The target was a Glyoxalase/Bleomycin resistance/Dioxygenase superfamily protein from Carnobacterium.

Target sequence: MTVQLTTFLSMNGRAKEAISFYQEYLEAKVLFIKNYVELKEMDPTFEFIEAEANYIAHSVLEIGGGMLMVADEIMSANKKEIIGTNFSLCITGEVEEIKKMYAKLNTHPNVKIVIPLEPNIFGNAYGIVEDPFGITIQLVNEKQAKK

Starting minibinder sequence: GESNYEKFLRLLEAERDKASPKQRALIDEAEAAKQELEEAGASPAEVYSSLMDFVFLVSLTFGPDFAPKLVSFLSENGLHAMVVFLQRYEARKR

Here is the predicted structure of the unmutated complex.
Amino acid sequence: MTVQLTTFLSMNGRAKEAISFYQEYLEAKVLFIKNYVELKEMDPTFEFIEAEANYIAHSVLEIGGGMLMVADEIMSANKKEIIGTNFSLCITGEVEEIKKMYAKLNTHPNVKIVIPLEPNIFGNAYGIVEDPFGITIQLVNEKQAKK
Amino acid sequence: GESNYEKFLRLLEAERDKASPKQRALIDEAEAAKQELEEAGASPAEVYSSLMDFVFLVSLTFGPDFAPKLVSFLSENGLHAMVVFLQRYEARKR
Repeated sequence: MTVQLTTFLSMNGRAKEAISFYQEYLEAKVLFIKNYVELKEMDPTFEFIEAEANYIAHSVLEIGGGMLMVADEIMSANKKEIIGTNFSLCITGEVEEIKKMYAKLNTHPNVKIVIPLEPNIFGNAYGIVEDPFGITIQLVNEKQAKK
Repeated sequence: GESNYEKFLRLLEAERDKASPKQRALIDEAEAAKQELEEAGASPAEVYSSLMDFVFLVSLTFGPDFAPKLVSFLSENGLHAMVVFLQRYEARKR
């Protein structure tokens, strides 16, 4: 298969805040980030309104072995922000990593617990949260035959 | 193997003979930046960020005739997030 799938999160002014949240709570590593001011310094023809000076034009985050793009540009056809989605991010890992991540997420006042983290017949940890930006995140441990 | 930064510099070096003075200066800057990162023991994230900065600057400075080669370099090396950015950036300016 020669295609690649990469997730892009559109934050409409909250991307800097979201990136900081993902760094702290999901242990994201920022590989690349530019705001509008920095882009204009690199390309003087770039235009933006002053209120958007700190908007993130592009960022690339790494979470474990996965990659995530985060930016402020609105992606909808009508340029309307849509919050609340029919998709979710799924973070799969070792049980202690997943438990630690869930516990830290649960300390944040604007994280909502959708399904509390609990074991089931397929794994030792499964839960669902909604992050402060309206992104649903499933936290998953896959039961290993031997470890 | 050859790192993504090394592959990028090799791509640029192939253009040097026909490059403008501004384009040659950018090639020289990219080479110097890579050497400085190596001497500093830069992290993989710092190396990635530096490479992407120069990819963006090259996209502006070498113009549309070079763009297919730049995109091919990015795609062949799994740097798809930067291809997405360059195309979004171009579409926004239209």

All structures, and all gains or losses in binding described here, were computed rather than measured.

## Trial 1: Y48I, F85H, Y89L

Replacing binder residues with Y48I, F85H and Y89L was predicted to render the design far less potent at binding than the starting sequence, which remained the baseline. Y48 had rested against target L31 and F32, and F85 against target L39, A57 and H58. Y89 had contacted target L39 and F46 and hydrogen-bonded to D43. The variant could not be placed reliably. Loss of broad aromatic surfaces was a plausible cause, though no single replacement could be blamed.

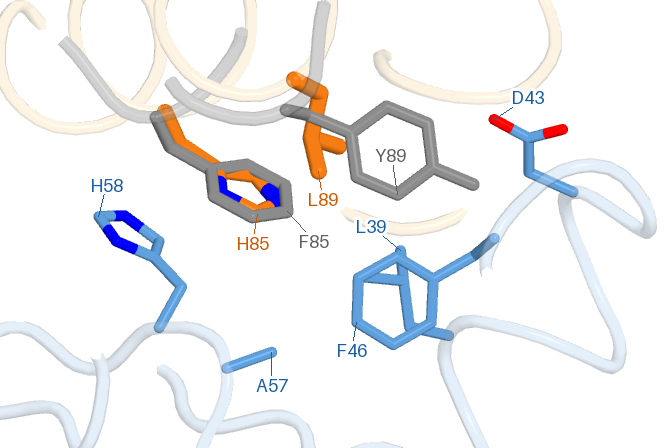
Binder Y89L and F85H near target L39, D43, F46, A57 and H58, with old side chains gray, new ones orange and target residues blue. The close-ups each come from a single predicted structure, whose polar contacts are dashed; the description keeps to bonds found in a majority of the models.

## Trial 2: M52E, V84N

Predicted affinity for the M52E and V84N variant went up, and it became the baseline. E52 kept methionine's contact with target F32 and added a hydrogen bond to target H58, while N84 lay against target M69 as valine had. Binder Y48 also gained packing with target V60, and binder R88 with target E73. Glutamate may have suited this site by offering carbon atoms to the phenyl ring and a carboxylate to the histidine, but its effect was not separated from that of V84N.

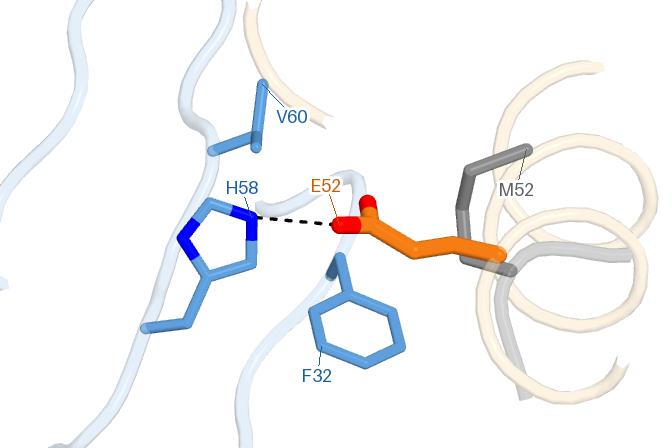
Binder M52E with target F32, H58 and V60.

## Trial 3: S49W, N84V

S49W with N84V was flagged for a large predicted affinity loss, and the baseline stood. S49 had only grazed target L31 and F32, and N84 had touched target M69. No dependable binding geometry emerged. Because the starting design had accommodated valine at 84, crowding by the bulky tryptophan seemed the likelier cause.

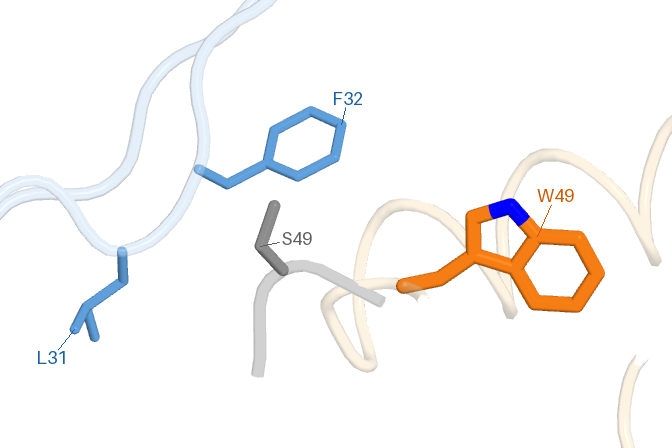
Binder S49W, overlaid on the baseline pose, beside target L31 and F32.

## Trial 4: A45L, F85Y, R88K

Once A45L, F85Y and R88K were made, the modelled interaction was severely undermined, so none was kept. A45 had sat just within reach of target V30 and L31. R88 had contacted target F8, hydrogen-bonded to H58 and the A57 backbone, and formed a salt bridge with E73. The new contacts were uncertain, but lysine probably could not reproduce arginine's branched network, and the larger side chains at 45 and 85 may have lacked room.

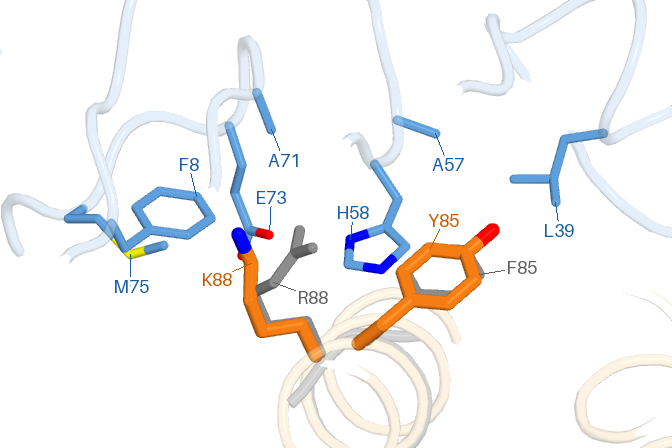
Binder R88K and F85Y, overlaid on the baseline pose, with target F8, L39, A57, H58, A71, E73 and M75.

## Trial 5: E52D, F56W, F85N

With E52D, F56W and F85N in the binder, the complex was expected to be far less stable, and the baseline was retained. F56 had leaned on target L39 and M42. Without a trustworthy structure for the variant, explanations were tentative: aspartate might have fallen short of target H58, tryptophan might have been too large, and asparagine lacked the nonpolar face of binder F85.

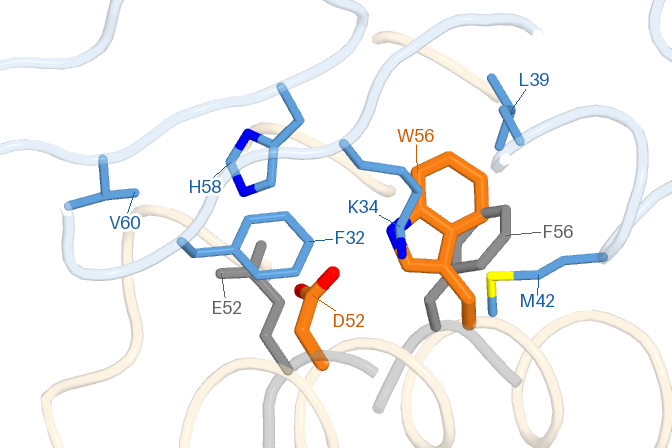
Binder F56W and E52D with target F32, K34, L39, M42, H58 and V60.

## Trial 6: L11F, T61E, Q87F

The L11F, T61E and Q87F variant looked, in the predictions, like a better binder than the baseline and took its place. These positions, in binder helices 1, 3 and 5 respectively, made no persistent target contact before or after. Elsewhere, the backbone of binder A81 lost its hydrogen bond to target H58. The contacts did not explain the gain.

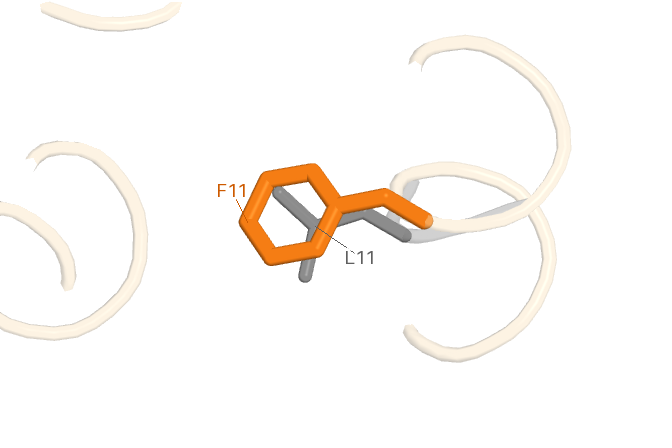
Binder L11F, with no target residue near enough to draw.

## Trial 7: E52P, F56I

E52P and F56I were predicted to make the binder much less potent at binding, and were discarded. P52 still touched target F32 but offered no hydrogen bond to H58. I56 kept target M42 and exchanged L39 for F32. Binder Y48 lost its packing against target L31, F32 and V60, although binder A81 regained its backbone hydrogen bond. Proline, which lacks a backbone NH, may have distorted helix 3 and displaced Y48 one turn away.

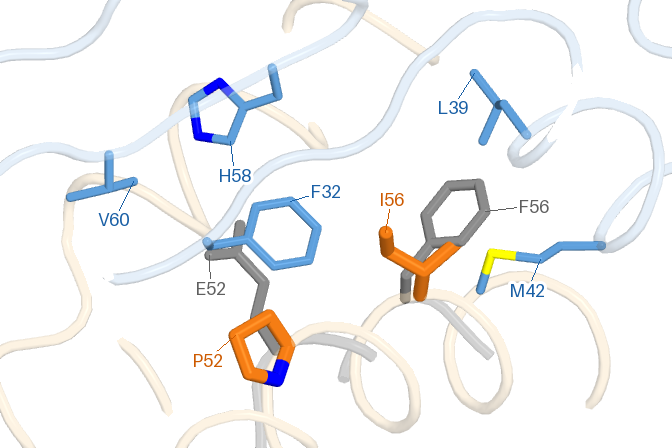
Binder F56I and E52P with target F32, L39, M42, H58 and V60.

## Trial 8: E52D, H80R, F85Q

Predicted affinity for the E52D, H80R and F85Q variant fell sharply, leaving the baseline unchanged. H80 had lain against Q4 in a target loop, but where arginine went was unclear because the complex was poorly defined. As in trial 5, a shortened acid at 52 came with a polar amide at 85, and either could have disturbed the fit around target H58.

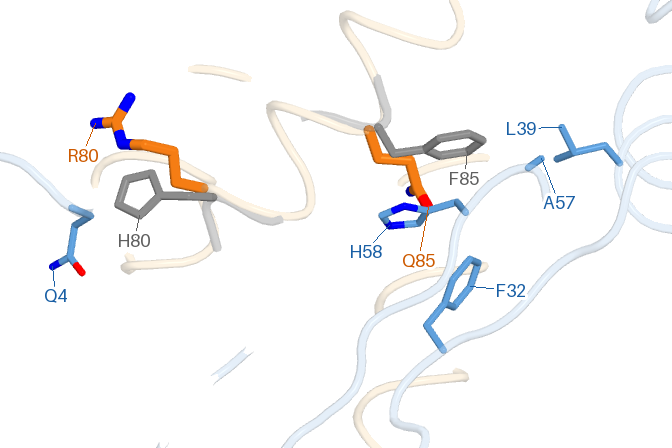
Binder F85Q and H80R, overlaid on the baseline pose, with target Q4, F32, L39, A57 and H58.

## Trial 9: Y48S, E52D, F85Q

Y48S, E52D and F85Q drew a flag for a large computed loss of affinity and were not adopted. Again, no reliable arrangement was found. Binder H80 was intact this time, so a steep decline did not require H80R. Serine, however, brought its own likely cost, being too small to cover target L31, F32 and V60 as tyrosine had.

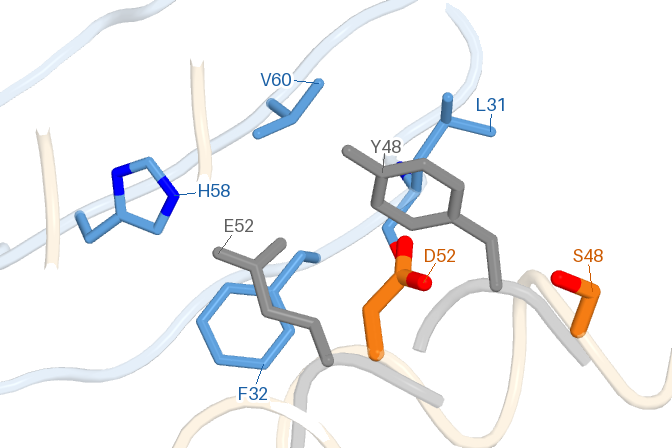
Binder Y48S and E52D, overlaid on the baseline pose, with target L31, F32, H58 and V60.

## Trial 10: Y48M, R92Q

After Y48M and R92Q were introduced, the predicted interaction was greatly weakened, and the baseline stayed. M48 only brushed target L31 and F32 and no longer reached V60. R92 had lain against target Y36 and F46, hydrogen-bonding to the former, whereas Q92 contacted and hydrogen-bonded to target E73. Binder S49 lost a backbone hydrogen bond with target L31, and binder A81 lost contact with target V60. The new polar contact apparently could not offset these losses along both helices.

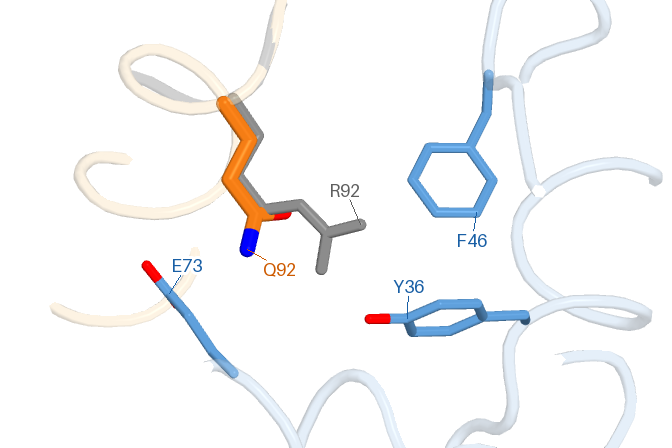
Binder R92Q with target Y36, F46 and E73.

## Trial 11: S49E, F85L

A binder acquiring S49E and F85L was expected to form a much less stable complex, so neither was carried forward. The variant's position on the target was unresolved. S49 had bonded to target L31 backbone to backbone, a close approach that a longer, charged side chain might have hindered. Leucine kept position 85 nonpolar but lacked the flat ring that had met target L39, A57 and H58.

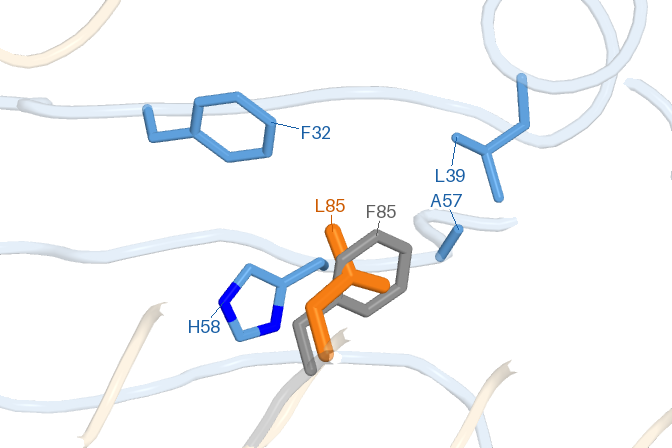
Binder F85L with target F32, L39, A57 and H58.

## Trial 12: L60Y

The L60Y variant looked like a far worse binder than the baseline by prediction, and was set aside. Both leucine and tyrosine rested against D43 in a target loop, but binder D53 lost its contact with target M42. The larger ring may have shifted helix 3, although this modest contact change did not fully explain so large an effect.

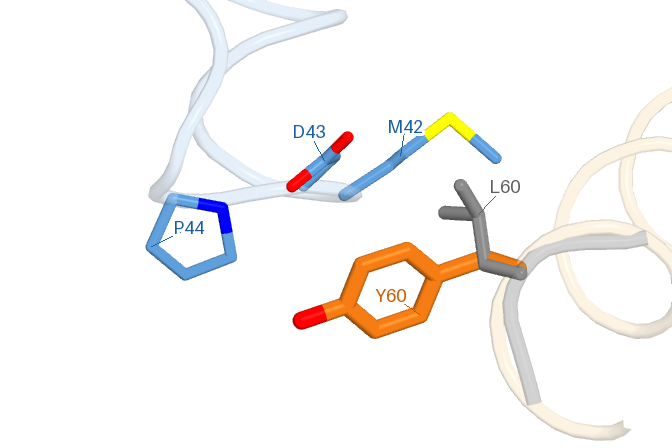
Binder L60Y with target M42, D43 and P44.

## Trial 13: Y48F, E52M

Y48F and E52M were predicted to leave the binder less potent at binding, and the baseline held. F48 kept target L31 and F32 but lost V60, while M52 kept target F32 without the hydrogen bond to H58. The backbone bond from binder S49 to target L31 disappeared, and that from binder A81 to target H58 returned. The decline was milder than in the other trials altering position 48, consistent with a benefit from keeping a ring, though the accompanying replacements differed.

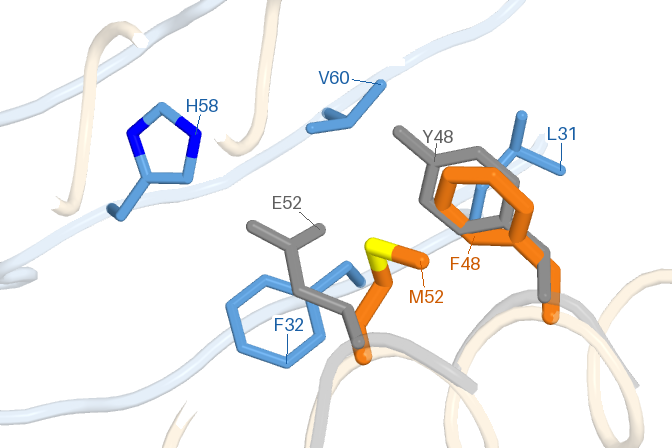
Binder Y48F and E52M with target L31, F32, H58 and V60.

## Trial 14: A91R

Predicted affinity for the A91R variant rose, making it the new baseline. Neither alanine nor arginine at this helix 5 position touched the target consistently. The gain belonged to this lone replacement, but the contacts offered no reason for it.

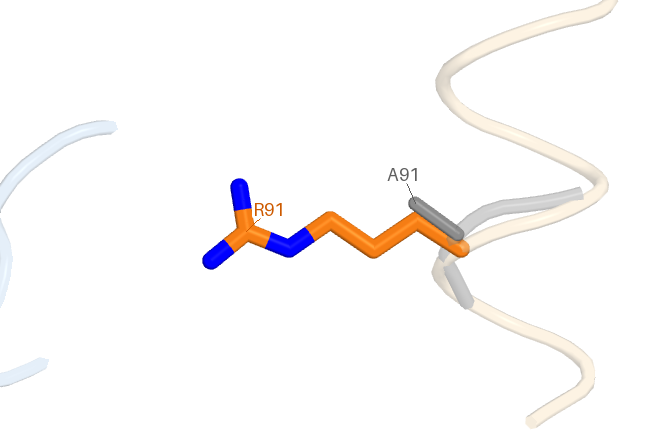
Binder A91R, with no target residue close enough to show.

## Trial 15: E52L, L57V, F85L

E52L, L57V and F85L were flagged for a steep drop in predicted affinity and were not retained. L52 touched target F32 but could not hydrogen-bond to H58. V57 scarcely reached target M42, against which leucine had rested. L85 kept target H58 and gained F32 but lost L39 and A57. Binder A81 regained its backbone bond to target H58, and binder N84 now touched that histidine too. Nonpolar character alone seemed insufficient without matching reach and shape.

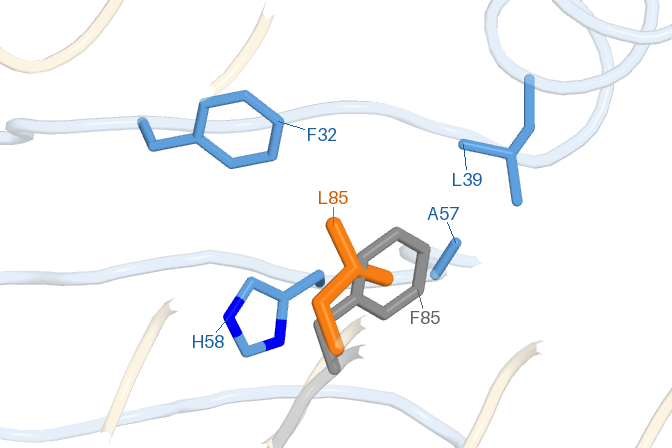
Binder F85L beside target F32, L39, A57 and H58.

## What the target favored

The best design came from trial 14 and carried L11F, M52E, T61E, V84N, Q87F and A91R. It was predicted to bind far better than the starting design, with a confidently modelled interface.

Final sequence: GESNYEKFLRFLEAERDKASPKQRALIDEAEAAKQELEEAGASPAEVYSSLEDFVFLVSLEFGPDFAPKLVSFLSENGLHAMVNFLFRYERRKR

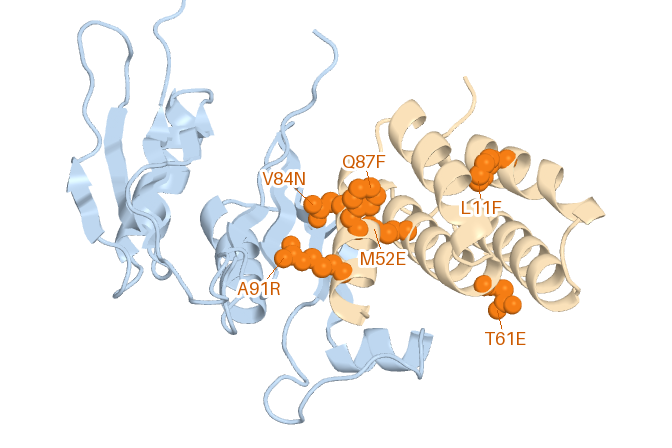
The whole final complex, with the target pale blue, the binder pale orange and side chains differing from the start as orange spheres.

Binder helices 3 and 5 carried the interface. On helix 3, the predictions favored an aromatic Y48 against target L31, F32 and V60, a small S49 beside the target L31 backbone, and a glutamate at 52 reaching target H58. Nonpolar binder F56 and L57 covered the target's L39 and M42 patch, with binder L60 beside target D43. Binder D53, never varied, formed a salt bridge with target K34.

On helix 5, they favored phenylalanine at 85 against target L39, A57 and H58, and tyrosine at 89 bonding to target D43. They also favored long arginines, at 88 for target A57, H58 and E73, and at 92 for target Y36, F46 and E47. Most of these preferences were inferred from combined replacements. Positions without direct contact, such as binder 91, also offered predicted gains.

The predictions argued most directly against tyrosine at binder position 60. More tentatively, they argued against bulk at 49, proline or aspartate at 52, removing the ring at 48, and replacing the phenylalanine at 85.